Designing an antibody Fv against a Burkholderiaceae NUDIX hydrolase

This site mixes two kinds of chemistry. Hydrophobic and aromatic side chains need nonpolar cover, yet they sit among arginines and lysines whose charges need water or a polar partner.

The target is a NUDIX hydrolase from Burkholderiaceae, possibly a single domain of it: MKDRATAVCWKGNQILLVAKVRSKWSLPGGKPERGEQMVDAAIREVQEETRLVIKRPRLACLFVDPRAAHHVFEVDVHLNAVAKPSNEIKHCLWVMPDQISTLRTSSGTREIIELVARMRRSSPPAS

The starting Fv is: VH: EVQLVESGGGLVQPGGSLRLSCAASGFTSIFQSFHWVRQAPGKGLEWIGEILAQSGYANVHEKFKDRFTISVDKAKNSAYLQMNSLRAEDTAVYYCTRTDIANVGNEAFDVWGQGTLVTVSS VL: DIQLTQSPSSLSASVGDRVTITCRASESISYDDDNFLQWYQQKPGKAPKLLIYAADNLQSGVPSRFSGSGSGTDFTLTISSLQPEDFATYYCQQSYSDFTFGQGTKLEIK

Predicted structure:
């Protein structure tokens, strides 16, 4: 089982999804480099995939699926933030969590989003 | 039903500039990507580039990147093709078309405009 | 860029004929059981019209005499019984890596 740093980036009530060419939509993320902390991997992967610089993401949960143990981080980005597809990413998309059912995603991605969205409704960020 | 209408074509001298518009009407979604495709007289179809309506992020074919820019105005539900340093070989009918990126793997040009003619001639 | 070569470049046929047009890609345009190949019909002075998407899916509103098949590098459009309104130019198009079109196949009345 591989560890994966996975990032939920909030722009208001929307979250950031990415898709590689010909791939399902997923959350930004990837495996840590040798000696890299999971939080630093999340920051690096978001920047590599979307050019967004995120600051002090917080660990929201550990989600385990058949392929990976996801260290799921949350962060709020500025309302003016622009994600730019980079590296292997063809598309970036900001969606409301309730729109996820209209996109091709893995069950793990859908489950992570539903969990994190539920937790956010219970502890909304300061406005 | 979605409709696309191009405008802005016309006669322009070599080295000139022209801005084409594509206005979308009917049902549209945040997953819509606008595309520009051109067809020179008696020739085949050539893809120029695309822009995702939601983000304004464009992907322009390397052949055109130095002269053509694609943009979007979400309030007007419209996409634009800015063409600079035009050459005789840019003479073509320019079509606007679309894909829906929610359906990765089934991205097809399902709606086309009628096209707008650009003639580059001295 | 992925190059698409259509065969034949033109053909003459009669109403009622079965017509087959092929499209060959310079490299595989299949991935994870998906085929990234579309077919379009274009009549003079008109925009292209989508016929087939993802190699073998018939677009809504397109007559069932049109069908597509193939995978990998080799794809086929078939018109099972040619009608007068089917005389047009046909294009294949790949969506595997950006977008490119075949050179077209002109279908003329014999």
């Amino acid at each position: 089982m591989k560890d994966r740093a996975t990032a939920v980036c909030w722009k208001g009530n929307q979250i950031l999804l990415v898709a590689k060419v010909r791939s399902k939509w997923s959350l930004p993320g990837g495996k840590p480099e040798r000696g890299e902390q999971m939080v630093d991997a999340a920051i690096r992967e978001v920047q590599e995939e979307t050019r967004l610089v995120i600051k002090r993401p917080r660990l929201a949960c550990l989600f385990v699926d058949p392929r990976a143990a996801h260290h799921v981080f949350e962060v709020d980005v500025h309302l003016n933030a622009v994600a730019k597809p980079s590296n292997e990413i063809k598309h970036c998309l900001w969606v409301m969590p309730d729109q996820i059912s209209t996109l091709r995603t893995s069950s793990g991605t859908r489950e992570i989003i539903e969990l994190v969205a539920r937790m956010r409704r219970s502890s909304p960020p300061a406005s | 039903e979605v409709q696309l209408v191009e405008s802005g074509g016309g006669l322009v001298q070599p080295g000139g500039s022209l801005r084409l518009s594509c206005a979308a009407s009917g049902f549209t979604s945040i997953f819509q990507s606008f595309h520009w495709v051109r067809q020179a007289p008696g020739k085949g179809l050539e893809w120029i580039g695309e822009i995702l309506a939601q983000s304004g992020y464009a992907n322009v074919h390397e052949k055109f990147k130095d002269r053509f820019t694609i943009s979007v105005d979400k309030a007007k539900n419209s996409a634009y093709l800015q063409m600079n340093s035009l050459r005789a070989e840019d003479t073509a009918v320019y079509y606007c078309t679309r894909t829906d990126i929610a359906n990765v793997g089934n991205e097809a040009f399902d709606v086309w405009g009628q096209g707008t003619l650009v003639t580059v001639s001295s | 860029d992925i190059q698409l070569t259509q065969s034949p470049s033109s053909l003459s046929a009669s109403v009622g004929d079965r017509v087959t047009i092929t499209c060959r890609a310079s490299e595989s345009i299949s991935y994870d059981d998906d085929n990234f190949l579309q077919w379009y019909q274009q009549k003079p002075g008109k925009a292209p019209k989508l016929l087939i998407y993802a190699a073998d899916n018939l677009q809504s509103g397109v007559p069932s005499r049109f069908s597509g098949s193939g995978s990998g590098t080799d794809f086929t459009l078939t018109i099972s019984s040619l009608q007068p309104e089917d005389f047009a130019t046909y294009y294949c198009q790949q969506s595997y890596s950006d977008f490119t079109f075949g050179q077209g196949t002109k279908l003329e009345i014999k």

H: and L: mark the binder's heavy and light chains, and unprefixed residues belong to the target. Numbering is sequential along each chain. Nobody has measured binding here; every structure and outcome is a computational prediction.

Variant 1. In CDR-H3, H:Val104→Ala is predicted to strengthen binding. Valine rests against Arg22, Ser23 and Trp25. Alanine keeps only Trp25, along with the backbone hydrogen bond to Arg104. Meanwhile H:Ala102 reaches Leu103, H:Asn106 reaches Arg104 and H:Gln54 reaches Leu93, so losing the branched side chain may let the binder settle differently. This becomes the current lead.

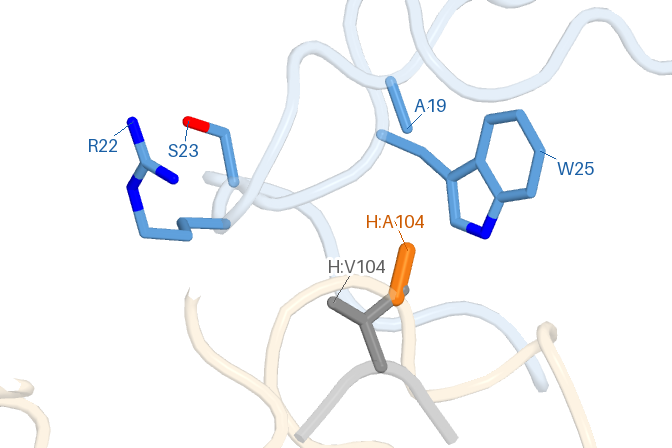
H:Val104→Ala near Arg22, Ser23 and Trp25, with the old side chain gray, the new one orange and target residues blue. Dashes in these pictures mark polar contacts in a single prediction; a bond that most other predictions lack is treated as absent in the text.

Variant 2. Here's the deal with H:Asn103→Asp: the model has it binding far worse. Asparagine only grazes Arg104, while aspartate forms a salt bridge with it. However, H:Ala104 loses its hydrogen bond to Arg104, and the new H:Ala102 and H:Asn106 contacts go. H:Ala102 does gain a backbone bond to Trp25, but in this version of the loop the trade apparently doesn't pay.

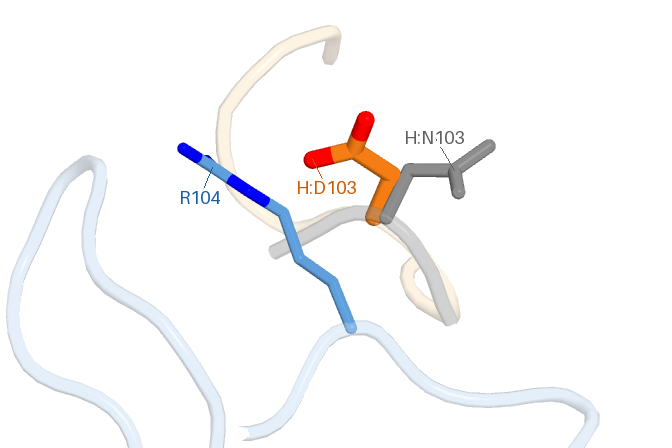
H:Asn103→Asp beside Arg104.

Variant 3. Once H:Ile30→Val, H:Tyr57→Glu, H:Ile101→Asp and L:Tyr31→Gln go in, predicted binding is much weaker, with no reliable docked structure. In the lead, the last three positions cover Pro85, Trp25 with His91, and Arg22, respectively. Making them all polar plausibly strips away that cover.

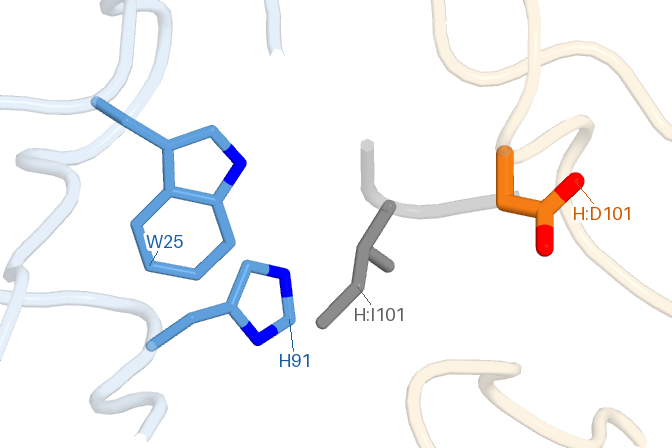
H:Ile101→Asp near Trp25 and His91, overlaid on the lead's pose.

Variant 4. The set H:Phe31→Trp, H:Gly105→Glu, L:Tyr96→Pro and L:Phe99→Arg sharply weakens computed binding. Tryptophan keeps phenylalanine's hydrophobic partners and adds Gln99 and a hydrogen bond to Thr102, while glutamate meets Ser23. But proline drops the backbone bond to Arg22, arginine puts positive charge near Lys90, and CDR-H3 loses contacts with Leu103 and Arg104. Any of these could contribute.

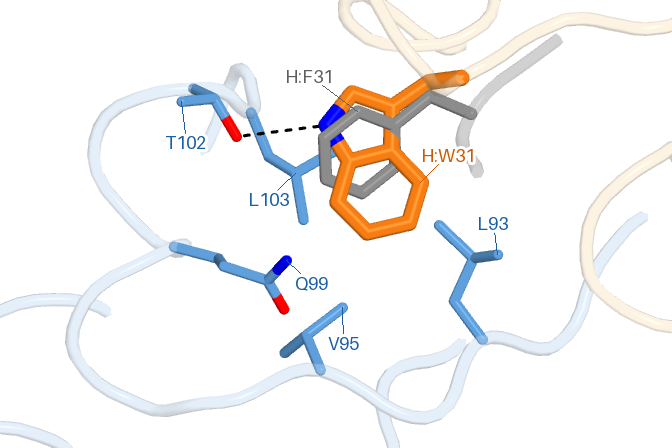
H:Phe31→Trp among Leu93, Val95, Gln99, Thr102 and Leu103.

Variant 5. With H:Glu50→Gln, H:Gln54→Met, H:Gly105→Tyr and L:Tyr96→Gln, the prediction is far worse, and the model can't place the binder with confidence. Neutralizing H:Glu50 forfeits a salt bridge to Lys90, and methionine lacks the amide that bonds to the Trp94 backbone. Both are suspects, though neither is tested alone.

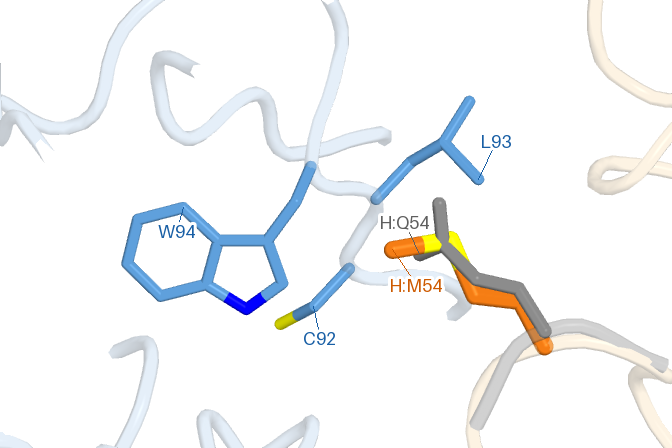
H:Gln54→Met near Cys92, Leu93 and Trp94, overlaid on the lead's pose.

Variant 6. Add H:Ile101→Val, H:Ala102→Val, H:Glu107→Val and L:Tyr96→Val, and expected binding falls steeply, leaving no trustworthy pose. In the lead, H:Glu107 pairs with Lys90 and hydrogen-bonds to His91, which a valine side chain cannot do. The aromatic ring against Arg22 is also removed, so the cause stays open.

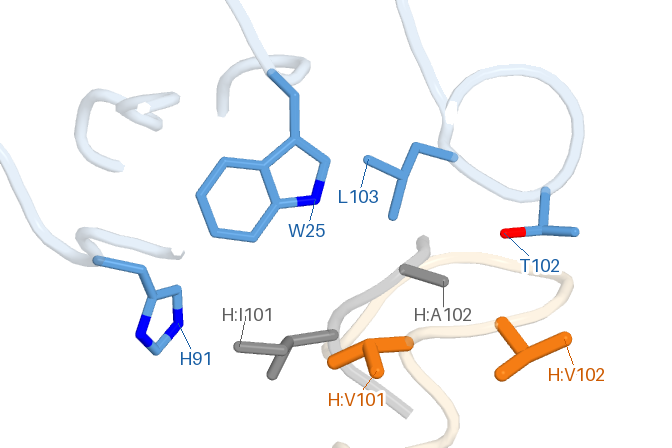
H:Ile101→Val and H:Ala102→Val near Trp25, His91, Thr102 and Leu103, overlaid on the lead's pose.

Variant 7. Together, H:Ile30→Ala, H:Leu52→His, H:Tyr57→Trp and H:Gly105→Asp greatly weaken predicted binding, and the docking is uncertain. Only H:Tyr57, on Pro85, makes substantial contact beforehand. The other three just skim the target, so the contacts don't explain the drop.

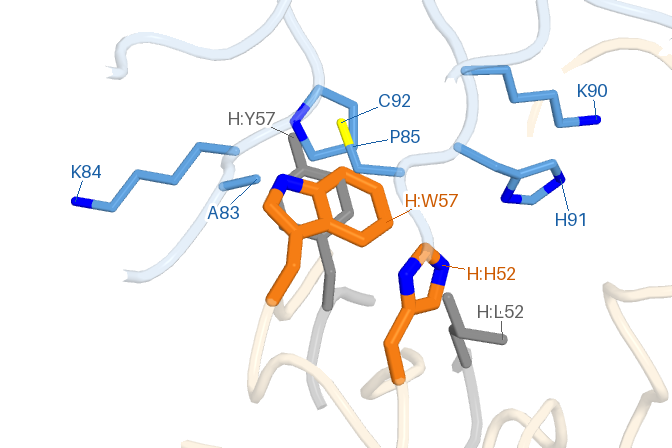
H:Tyr57→Trp and H:Leu52→His near Lys84, Pro85, His91 and Cys92.

Variant 8. For L:Asp34→Glu in CDR-L1, modelled binding is about the same. Both acids form a salt bridge with Arg104, suggesting that this position tolerates the extra methylene. The lead keeps aspartate.

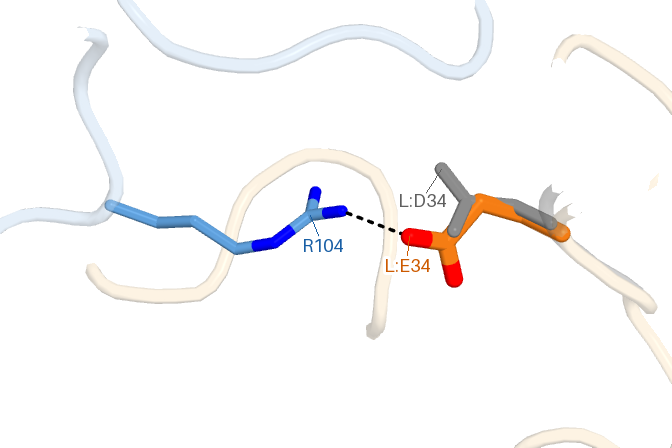
L:Asp34→Glu beside Arg104.

Variant 9. Once H:Gln54→Asn, H:Ser55→Thr, H:Gly56→Ala and H:Ala104→Pro are introduced, the Fv is predicted to be a weaker binder. Asparagine preserves the Leu93 and Trp94 contacts, and the next two positions contribute little. Proline adds Ala19 but, having no backbone NH, gives up the bond to Arg104. L:Tyr96 also loses its bond to Arg22. The losses may outweigh the added packing.

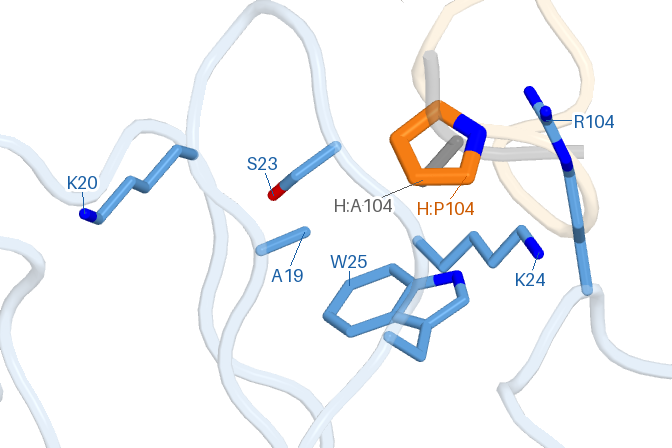
H:Ala104→Pro near Ala19, Trp25 and Arg104.

Variant 10. The pair H:Gln54→Phe and L:Phe99→Tyr badly weakens computed binding, and no dependable pose emerges. L:Phe99 only brushes Lys90, whereas H:Gln54 hydrogen-bonds to the Trp94 backbone. Replacing that amide with a bulky ring is the likelier culprit, though unproven.

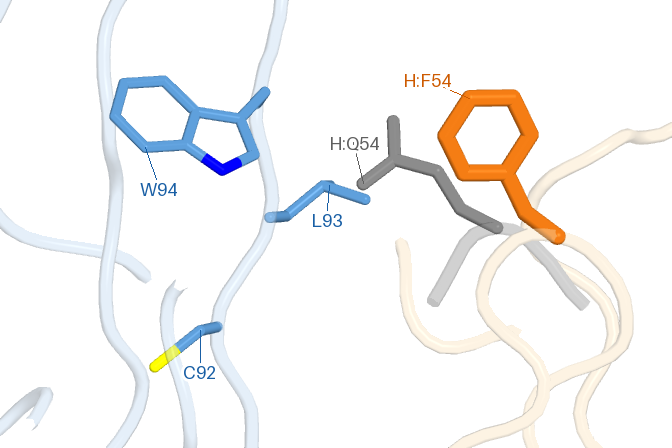
H:Gln54→Phe near Cys92, Leu93 and Trp94.

Variant 11. Here's how H:Phe31→Tyr, H:Tyr57→Val, H:Glu107→Val and L:Phe36→Tyr fare: far worse in the model, without a credible complex. Hydroxyls are added to rings that lay against Leu93, Val95 and Leu103 (H:Phe31) and Arg22 (L:Phe36). The ring on Pro85 and an acid on Lys90 go too, so blame can't be assigned.

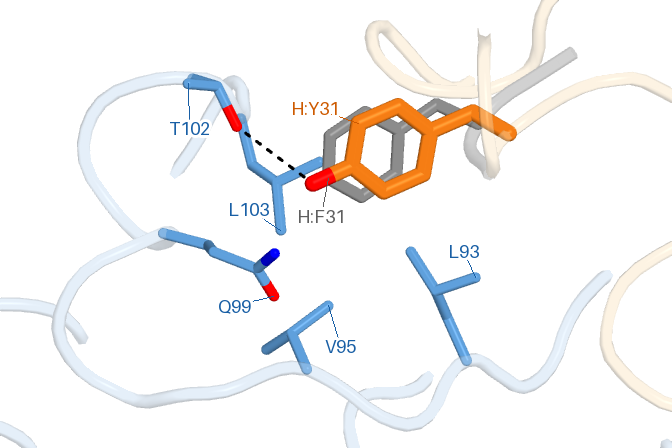
H:Phe31→Tyr near Leu93, Val95 and Leu103.

Variant 12. With H:Gln54→Asn, H:Asn103→Asp, H:Ala104→Pro and H:Gly105→Leu in place, predicted binding is tighter. Asparagine holds the Trp94 bond, aspartate forms a salt bridge with Arg104, and proline nestles against Ala19, Lys24 and Trp25. Leucine lies across Arg22, Ser23 and Arg104, which glycine hardly reached. H:Ala102 trades Leu103 for a backbone bond to Trp25, and H:Phe31 loses Val95.

The first three mutations all appeared in losing variants. Leucine's packing may complete the reshaped loop, but nothing isolates it. All four carry forward as the current lead.

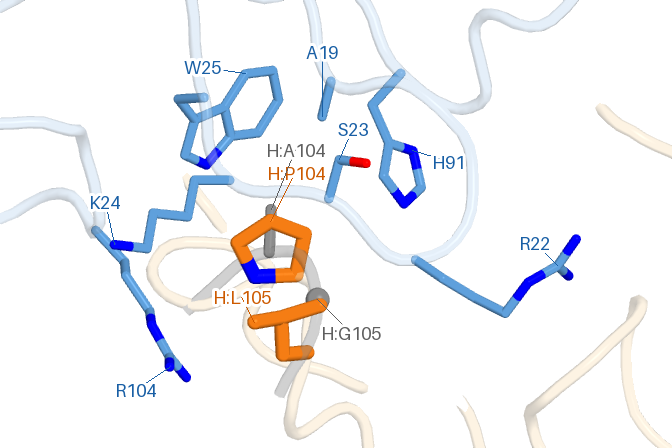
H:Ala104→Pro and H:Gly105→Leu among Ala19, Arg22, Ser23, Lys24, Trp25 and Arg104.

Variant 13. Combining H:Ile30→Ser and H:Tyr57→Trp leaves expected binding about where it is. Tryptophan covers Lys84 and Pro85 as tyrosine does, position 30 stays peripheral, and H:Phe31 picks up Val95 and Gln99. Either ring seems adequate at 57, and the lead is unchanged.

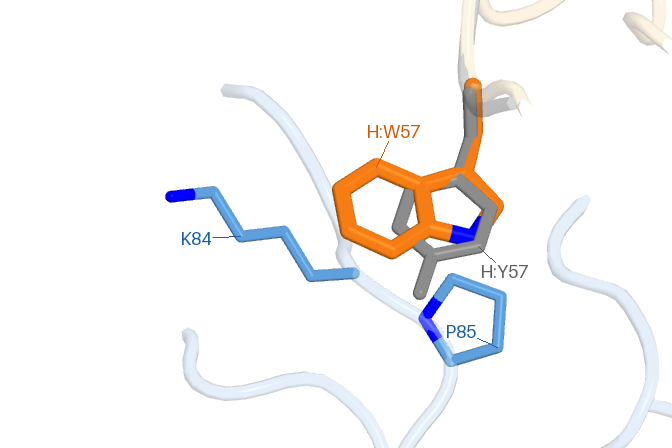
H:Tyr57→Trp against Lys84 and Pro85.

Variant 14. The H:Ile30→His, H:Tyr57→Arg, H:Pro104→His and L:Tyr31→Trp variant is predicted to bind much worse, with its placement unresolved. Arginine would bring positive charge toward Lys84, and histidine may crowd proline's niche by Ala19 and Trp25. Without a pose, both are guesses.

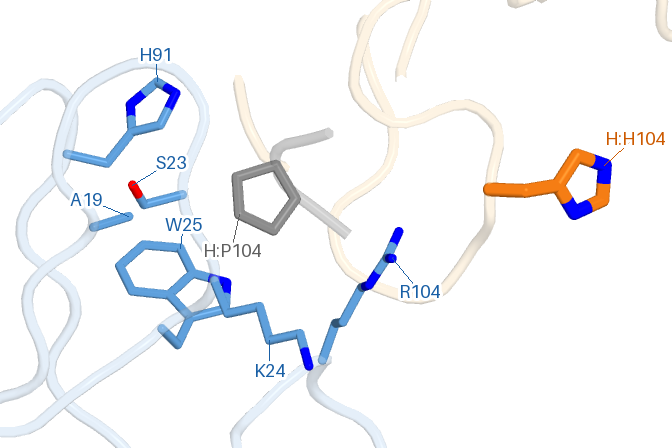
H:Pro104→His near Ala19, Lys24 and Trp25, overlaid on the lead's pose.

Variant 15. Once H:Asp103→Trp and L:Tyr96→Asp are introduced, the modelled binder is far weaker. Tryptophan finds no stable contact, so this position's salt bridge to Arg104 disappears. The new aspartate pairs with Arg22 but lacks tyrosine's backbone bond, and H:Pro104 slips off Lys24. The new charge pair evidently can't compensate.

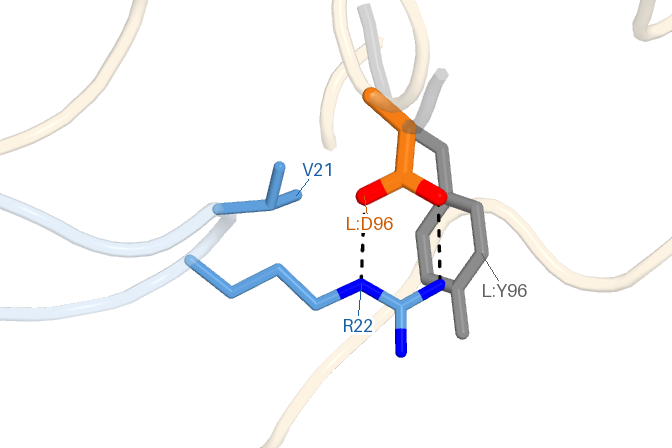
L:Tyr96→Asp near Val21 and Arg22.

Variant 16. Together, H:Ile101→Val and L:Tyr31→His strengthen predicted binding. Valine keeps isoleucine's backbone bond to Trp25 and its packing on Trp25 and His91, and adds Leu93. Histidine sits against Arg22 as tyrosine did. The smaller residues may seat better, though the credit can't be split. Both join the current lead.

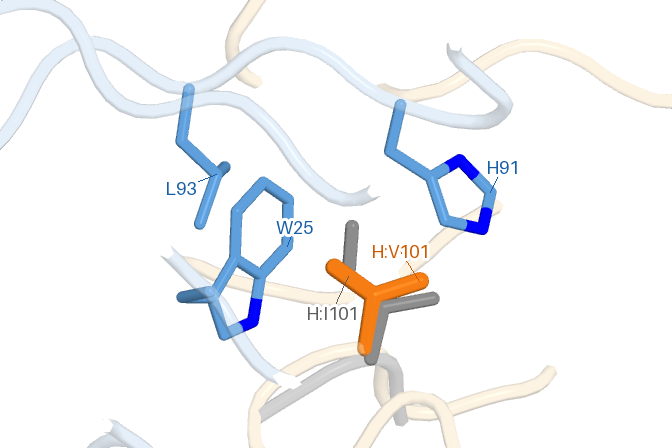
H:Ile101→Val against Trp25, His91 and Leu93.

Variant 17. As for H:Asp103→Glu, it binds worse in the model. Glutamate still touches Arg104 but loses the salt bridge. H:Ala102 also loses its bond to Trp25, and H:Pro104 leaves Ala19. Unlike at L:Asp34, an extra methylene seems to upset the geometry.

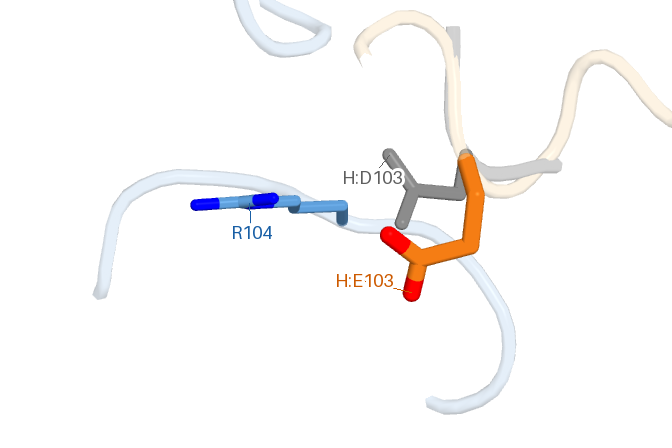
H:Asp103→Glu beside Arg104.

The best design is variant 16, which has a confidently modelled interface and is predicted to bind far better than the start: VH: EVQLVESGGGLVQPGGSLRLSCAASGFTSIFQSFHWVRQAPGKGLEWIGEILANSGYANVHEKFKDRFTISVDKAKNSAYLQMNSLRAEDTAVYYCTRTDVADPLNEAFDVWGQGTLVTVSS VL: DIQLTQSPSSLSASVGDRVTITCRASESISHDDDNFLQWYQQKPGKAPKLLIYAADNLQSGVPSRFSGSGSGTDFTLTISSLQPEDFATYYCQQSYSDFTFGQGTKLEIK

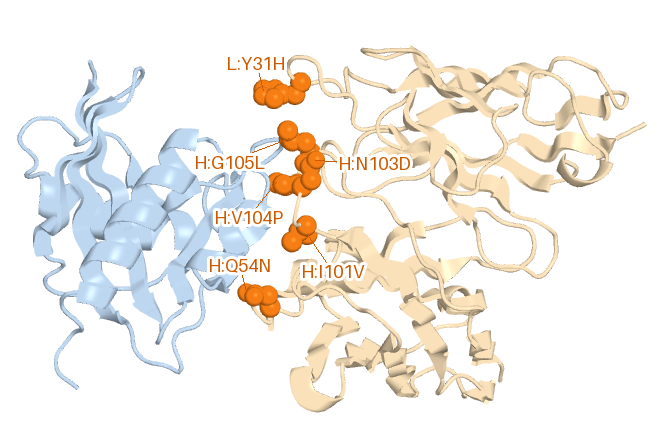
The final complex, with the target pale blue, the binder pale orange and side chains differing from the start as orange spheres.

So what does this target want? The predictions favor a CDR-H3 that makes backbone hydrogen bonds to Trp25 and Arg104 and presents compact nonpolar side chains: H:Val101 on Trp25, His91 and Leu93, H:Pro104 by Ala19 and Trp25, and H:Leu105 across Arg22, Ser23 and Arg104. H:Asp103 suits Arg104 in that loop, though it fares badly when added alone to the earlier one.

Around this core, the best design keeps H:Phe31 on Leu93, Val95 and Leu103, an amide at H:54 for the Trp94 backbone, and an aromatic at H:57 on Lys84 and Pro85. H:Glu107 pairs with Lys90, and the rings of L:His31, L:Phe36 and L:Tyr96 surround Arg22.

The predictions disfavor lengthening H:Asp103. Less certainly, because these changes come in groups, they argue against replacing L:Tyr96, removing the acids facing Lys90, making H:54 hydrophobic, or placing arginine near the target's lysines.